The target is an HTH arsR-type domain-containing protein from Bacillota.

Target sequence: MDVAHAQVDVQELADLFKVLGDPTRIRIVQQLLNKEMCVTDIAESMGMGQSAISHQLRVLRQARLVTFRKEGKTVMYSLNDEHVVMLLSQGIEHVSHQ

Starting nanobody, numbered sequentially along its chain: QVQLQESGGGLVQAGGSLRLSCAASGTTSIIYIMGWYRQAPGKEREFVATIQILGETDYADSVKGRFTISRDNAKNTVYLQMNSLKPEDTAVYYCAVSLRGVGRGIDDMDYWGQGTQVTVSS

In silico complex, binder last:
């Protein structure tokens, strides 16, 4: 795709970045950069309640930043696709490089 | 169900090079880890190399400096560049992937390819 000439819904793109403009949601997405995780493990990793993490995951899912699959009775969350991985990776590199 | 298609195996003289490829299909989920394992006749399957989605690599000591793993995330394809090949590298090489993203052991991989034969003659 030629992104410079792509037809894009600017409001949808802006809304995506608004969802990412939250430190708690960034930390959740960062947890998922290298592996899938269930709500319990995300909550433990972040020192937060499961209900708070579930709420954030719902917001992220609606923005197509995360997805999930069932593994038995457990729901396992991951980043939605490679584009989300690249977006986060580039943002982290930018902030960390200066 | 993820399907893995390996290619690039064959016969090569010692000191030579081969490049293995493995394309994954049948999933829209992220493949967090892609890797290569090998099994010589009469031996257990052993770890060769893994690469995480962001490019972090891990290698068995026996191949460090000679083998390079890489991946093309847009194509869900993993590569193994094998240089300075030795007769002891002779084995069936298996592609494997993890949707879980944890570990490099055989039990940590979710799907396996059929294997491709690499034979290094002296």
């Amino acid at each position: 795709m030629d992104v410079a000439h792509a037809q894009v819904d600017v409001q949808e793109l802006a809304d995506l970045f608004k969802v990412l403009g939250d430190p708690t949601r960034i930390r959740i997405v960062q947890q998922l950069l290298n592996k899938e995780m269930c709500v319990t493990d995300i909550a433990e990793s972040m020192g937060m309640g499961q209900s708070a993490i579930s709420h954030q995951l719902r917001v992220l899912r609606q923005a197509r930043l995360v997805t999930f699959r069932k593994e038995g009775k457990t729901v396992m969350y991951s980043l939605n696709d490679e584009h989300v991985v690249m977006l986060l990776s580039q943002g982290i590199e930018h902030v960390s490089h200066q | 169900q993820v399907q893995l298609q390996e290619s690039g195996g064959g016969l090569v003289q010692a000191g030579g090079s081969l490049r293995l490829s493995c394309a994954a299909s049948g999933t829209t989920s992220i493949i967090y880890i892609m890797g290569w394992y090998r099994q010589a006749p009469g031996k257990e399957r052993e770890f060769v190399a893994t690469i995480q989605i962001l490019g972090e690599t891990d290698y068995a000591d026996s191949v460090k400096g000679r083998f390079t793993i890489s991946r093309d995330n847009a194509k869900n394809t993993v590569y193994l560049q094998m240089n300075s090949l030795k007769p002891e590298d002779t084995a069936v090489y298996y592609c494997a992937v993890s949707l879980r993203g944890v570990g490099r052991g055989i039990d940590d991989m979710d799907y396996w390819g059929q294997g491709t034969q690499v034979t290094v003659s002296s």

All structures and binding outcomes here are computed, not measured.

Is Q52T+R100W predicted to bind tighter, looser or the same? Much looser, with no reliable pose. In the starting design, our first incumbent, Q52 in CDR2 grazes target N34, while R100 in CDR3 lies against target E36 and hydrogen-bonds to it backbone to backbone. Bulky, neutral tryptophan may suit that acidic neighbour poorly, but either edit could be responsible.

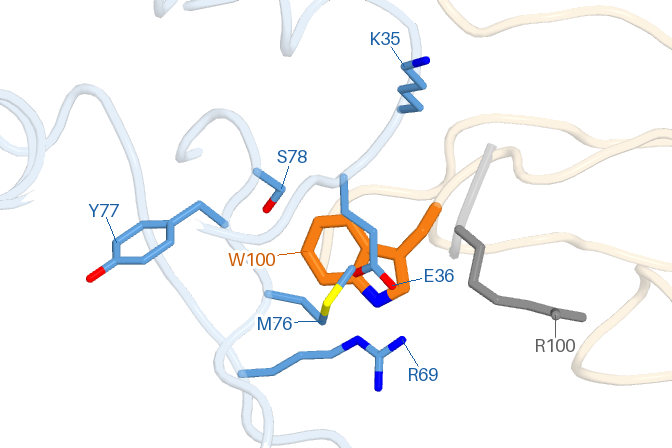
R100W overlaid on the incumbent's pose near target K35, E36 and R69, with the old side chain gray, the new one orange and target residues blue. Each close-up shows one of several predicted models, with close polar atoms joined by dashes; the text goes by what most predictions agree on, which may be fewer bonds.

Would you expect G101T to destabilise the complex? Yes, the prediction is far worse. G101 in CDR3 skims target N34 and K35, and with threonine there the nanobody finds no dependable placement. The loop may need glycine's small size or its backbone freedom.

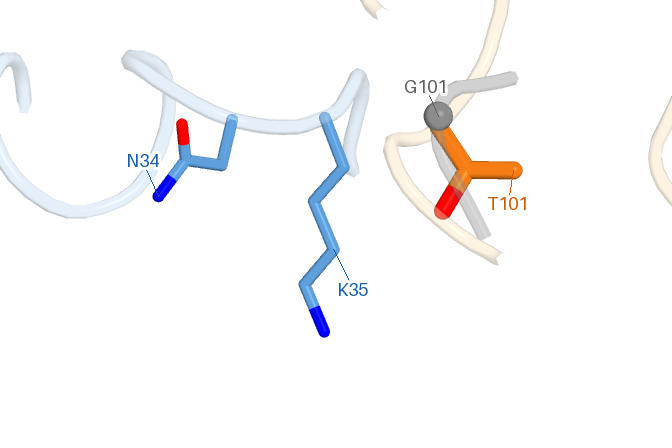
G101T beside target N34 and K35.

How does I30K affect binding strength? Predicted strength falls sharply. I30 in CDR1 rests on target L79 and D81. Lysine might seem a good partner for the aspartate, yet no convincing pose emerges, suggesting that nonpolar packing matters more here than complementary charge.

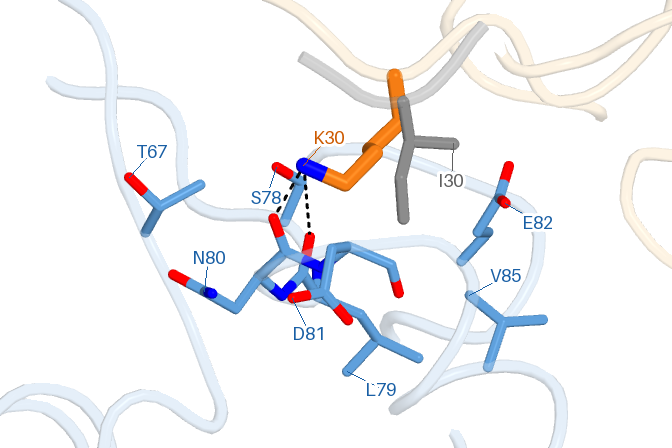
I30K near target L79, D81 and E82.

What is the verdict on L54I+R104S? Looser, in the model. L54 in CDR2 touches target L33 and V85, whereas isoleucine keeps only L33. Position 104 in CDR3 makes no lasting contact with either side chain, and binder V102 loses its packing on target K35. The cost cannot be assigned to either edit alone.

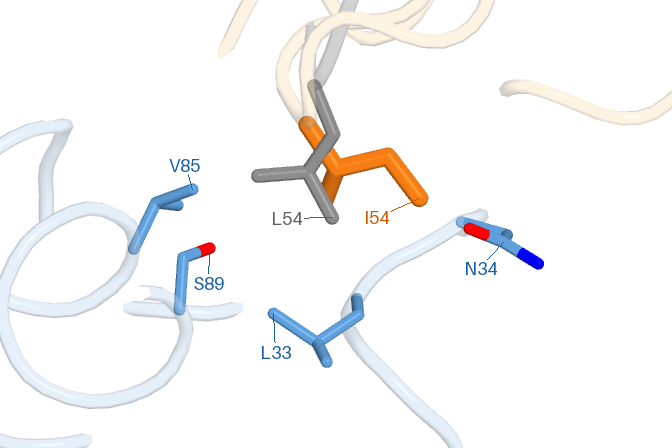
L54I near target L33 and V85.

Is L54N+R100P likely to destabilise the complex? Yes, severely, and no trustworthy pose remains. Asparagine brings a polar amide to the greasy target residues L33 and V85. Proline lacks a backbone NH and restricts the loop, which could disrupt the backbone bond with target E36. Either might be enough.

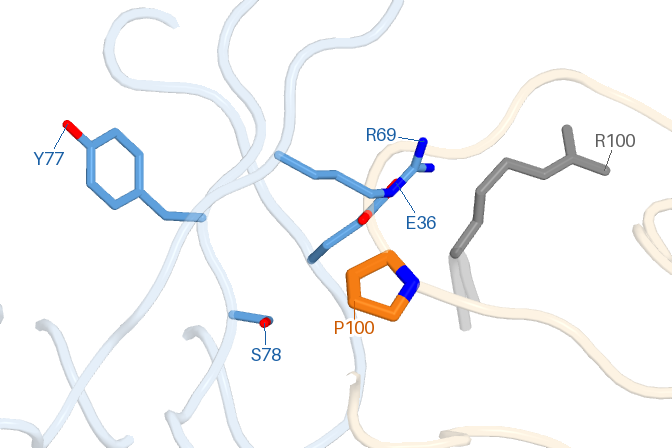
R100P overlaid on the incumbent's pose near target E36 and R69.

What does Y32N+I53W do to binding strength? It greatly lowers the prediction, leaving the pose uncertain. Binder Y32 in CDR1 hydrogen-bonds to the backbone of target L32 and L79 and nestles against L33, N34, K35, E36 and S78. Asparagine is probably too short to do the same, while tryptophan may crowd the spot where I53 in CDR2 meets target V85.

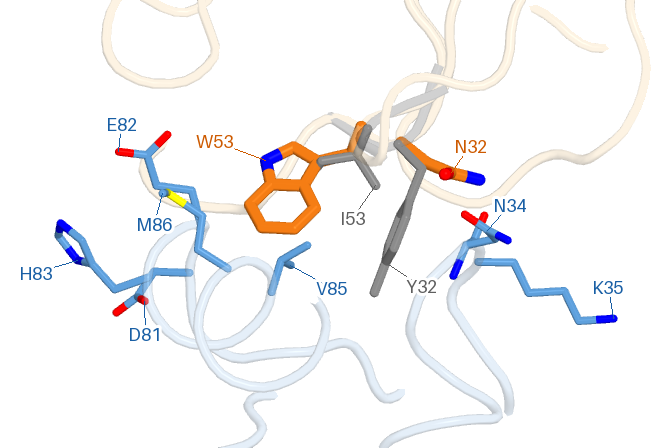
Y32N+I53W overlaid on the incumbent's pose near target N34, K35 and V85.

Does I30S make binding tighter, looser or no different? Far looser by prediction, without a settled pose. Small, polar serine offers little to replace isoleucine's packing on target L79 and D81. Together with the lysine result, this suggests that position 30 needs hydrophobic bulk.

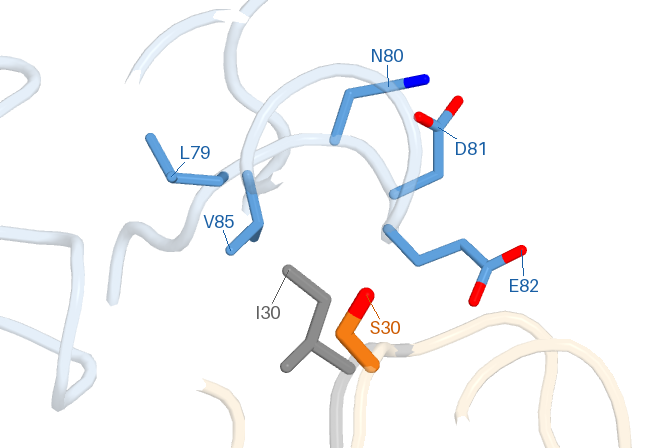
I30S overlaid on the incumbent's pose near target L79 and D81.

Would T28P+I53P unsettle the complex? Yes, it is likely much less stable, and the model cannot place the binder with confidence. T28 in CDR1 only brushes target N80, while I53 leans on the helical V85. Proline could distort either loop, so the damage need not come from lost side-chain contact.

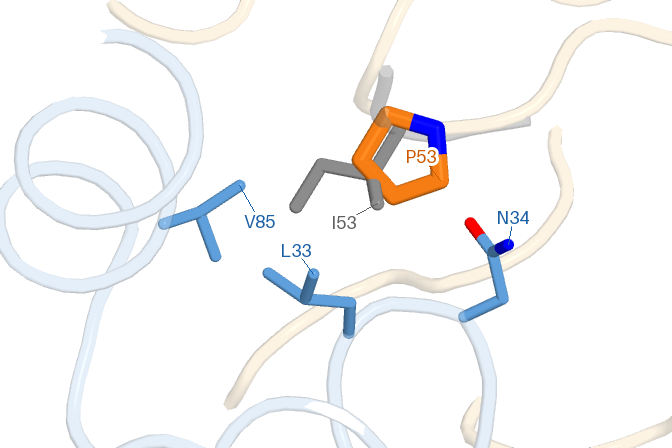
I53P overlaid on the incumbent's pose near target L33, N34 and V85.

What is the impact of T28S on binding strength? Predicted strength is essentially unaffected. Serine brushes target N80 just as threonine does, so the missing methyl group seems to contribute little. The incumbent stays.

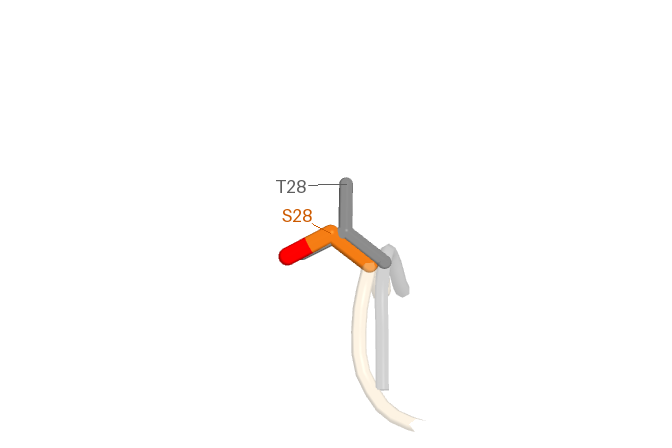
T28S, with no target residue close enough to draw.

Tighter, looser or the same for T28S+Y32D? Much looser, the model says, with no credible pose. Because T28S alone is neutral, Y32D is the likely cause. Aspartate gives up the ring and the reach to the backbone of target L32 and L79, and puts negative charge near target E36.

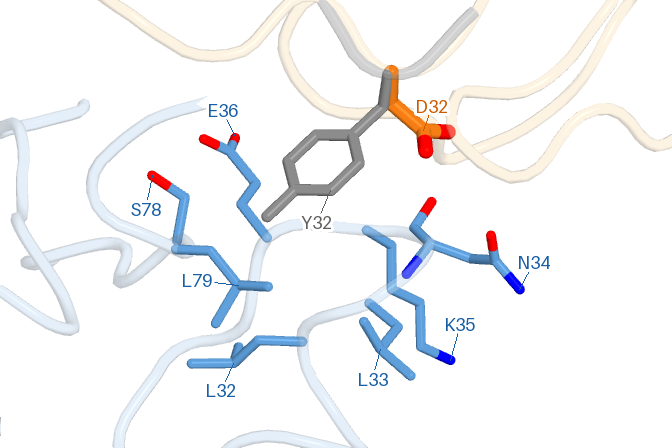
Y32D overlaid on the incumbent's pose near target L32, E36 and L79.

Would you expect S29Y+V102G to destabilise the complex? No, the complex is likely stabilised. S29 in CDR1 has no steady contact, but tyrosine lies along target strand residues T67, F68 and R69 and hydrogen-bonds to the F68 backbone. In CDR3, glycine trades valine's packing on target K35 for a light touch on N34 and K35. The added strand contact is a plausible source of the gain, though neither edit is tested alone. This variant becomes the incumbent.

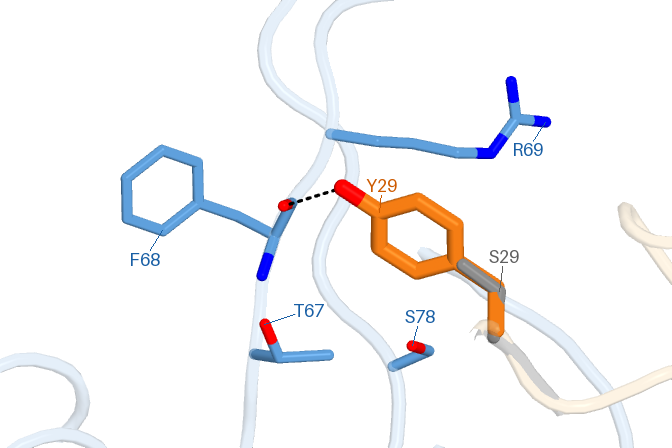
S29Y beside target T67, F68 and R69.

How does L54I+G101E change binding strength? The computed strength drops steeply, and the pose is unresolved. In this incumbent, L54 touches only target V85, and G101 still skims N34 and K35. Glutamate could in principle pair with that lysine, but like threonine it may not fit where glycine does. This variant alone cannot separate the edits.

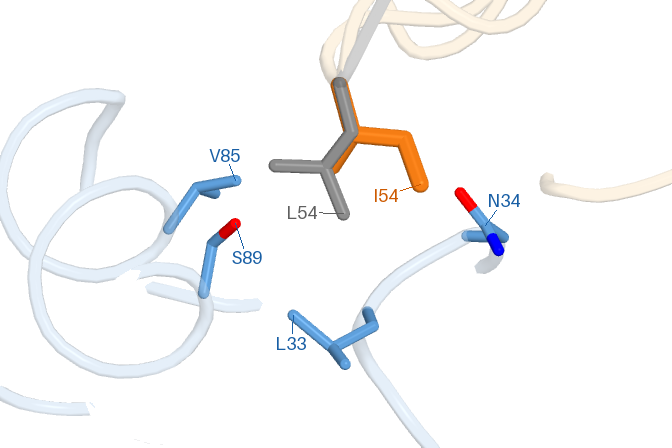
L54I overlaid on the incumbent's pose near target L33 and V85.

What verdict would you give Y32F+R100I? Far looser predicted binding, with no firm placement. Phenylalanine keeps the ring but lacks the hydroxyl that presumably bonds to the backbone of target L32 and L79. Isoleucine removes the positive charge beside target E36. Both losses could matter.

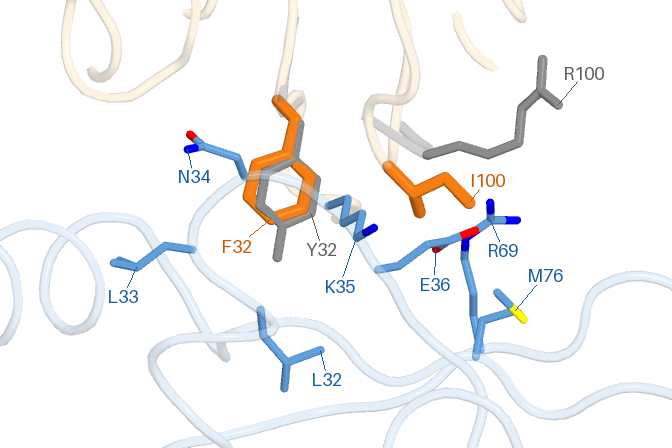
Y32F+R100I overlaid on the incumbent's pose near target L32, K35 and E36.

Should Y29E+Y32F destabilise the complex? Yes, markedly in the prediction, which yields no reliable pose. Glutamate removes the aromatic ring lying on target T67, F68 and R69, while position 32 again loses its hydroxyl. Both variants containing Y32F fare badly, but each carries another edit, so the hydroxyl's importance remains an inference.

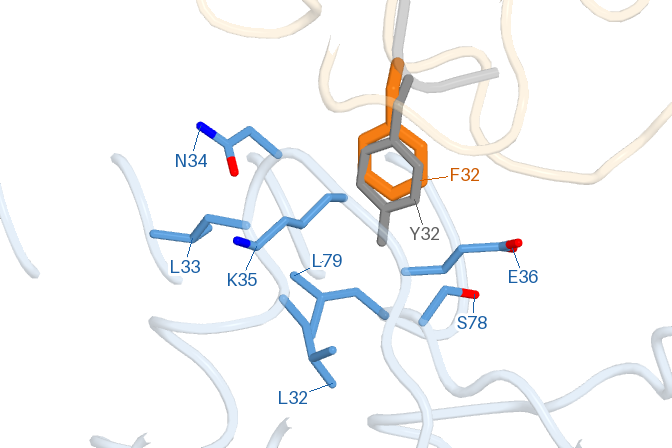
Y32F near target L32, L33 and L79.

What effect does L54I have on binding strength? Predicted strength increases. The contact shifts from target V85 to L33, where isoleucine's branching may fit more snugly, although a swap of partners does not by itself explain the gain. This result points to G101E as the trouble in L54I+G101E. The earlier loss with L54I+R104S could reflect R104S or the different starting background. L54I joins the incumbent.

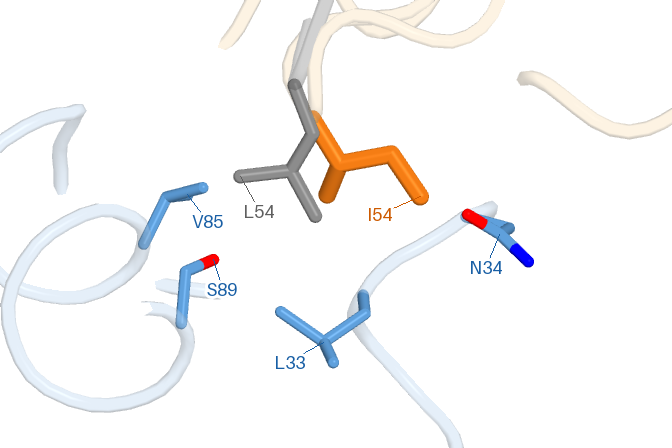
L54I near target L33, N34 and V85.

Is T28S+Q52R tighter, looser or the same? About the same, as modelled. Position 28 still brushes target N80, and arginine turns glutamine's faint touch on target N34 into a hydrogen bond with its backbone. The cost of desolvating and ordering a long, charged side chain may offset that bond. Neither edit is kept.

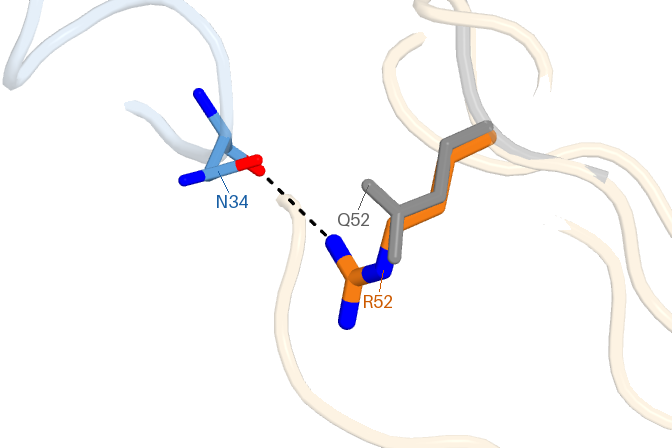
Q52R beside target N34.

Would T28S+G103D make the complex less stable? No, stability likely stays about the same. The light contact with target N80 persists, and position 103 in CDR3 has no steady partner before or after. Neighbouring G102 gains a backbone-to-backbone hydrogen bond with target N34, but the incumbent stands.

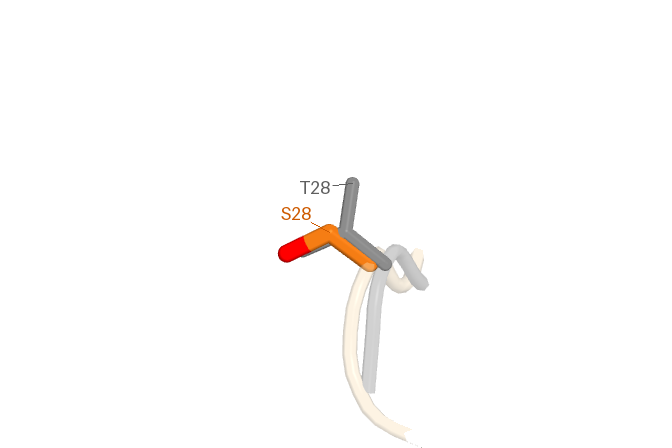
T28S, with no target residue near enough to be shown.

How does G103D alone affect binding strength? The prediction hardly moves, and the edit is not kept. Aspartate makes no lasting contact, yet the bond between binder G102 and target N34 reappears. The edit may subtly reshape the loop, but an extra hydrogen bond does not guarantee a better design.

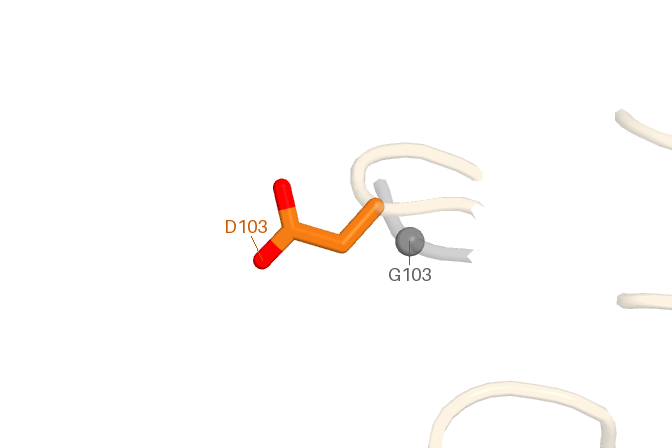
G103D, with no target residue within drawing range.

The best design overall carries S29Y+L54I+V102G. It is predicted to bind far better than the start, with moderate confidence in its modelled interface.

Final sequence: QVQLQESGGGLVQAGGSLRLSCAASGTTYIIYIMGWYRQAPGKEREFVATIQIIGETDYADSVKGRFTISRDNAKNTVYLQMNSLKPEDTAVYYCAVSLRGGGRGIDDMDYWGQGTQVTVSS

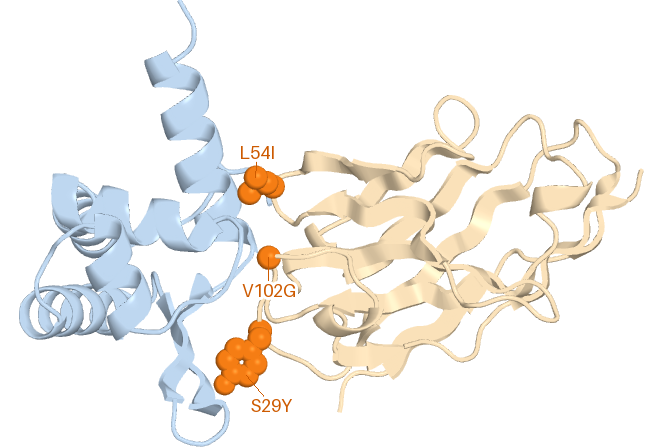
The whole final complex, with the target pale blue, the binder pale orange and side chains that differ from the start as orange spheres.

The predictions favor an interface centred on CDR1. Keep binder Y32, with a ring to pack along target residues 32 to 36 and S78, and a hydroxyl to reach the backbone of target L32 and L79. Keep hydrophobic I30 against target D81. Tyrosine at 29, introduced together with glycine at 102, extends the interface onto target strand T67 to R69.

In CDR2, the predictions favor branched aliphatic side chains, with I53 on target V85 and I54 on target L33. Framework N73 also rests on target E82. In CDR3, they favor glycine at 101 and retaining R100 against target E36, although R100 is only ever changed alongside another residue.

Avoid lysine or serine at 30, aspartate at 32, and threonine or glutamate at 101. Be wary of other replacements for Y32 and of proline or tryptophan at the contact positions, all of which appear only in paired edits with much weaker predicted binding. Serine at 28, arginine at 52 and aspartate at 103 appear tolerated but bring no predicted gain.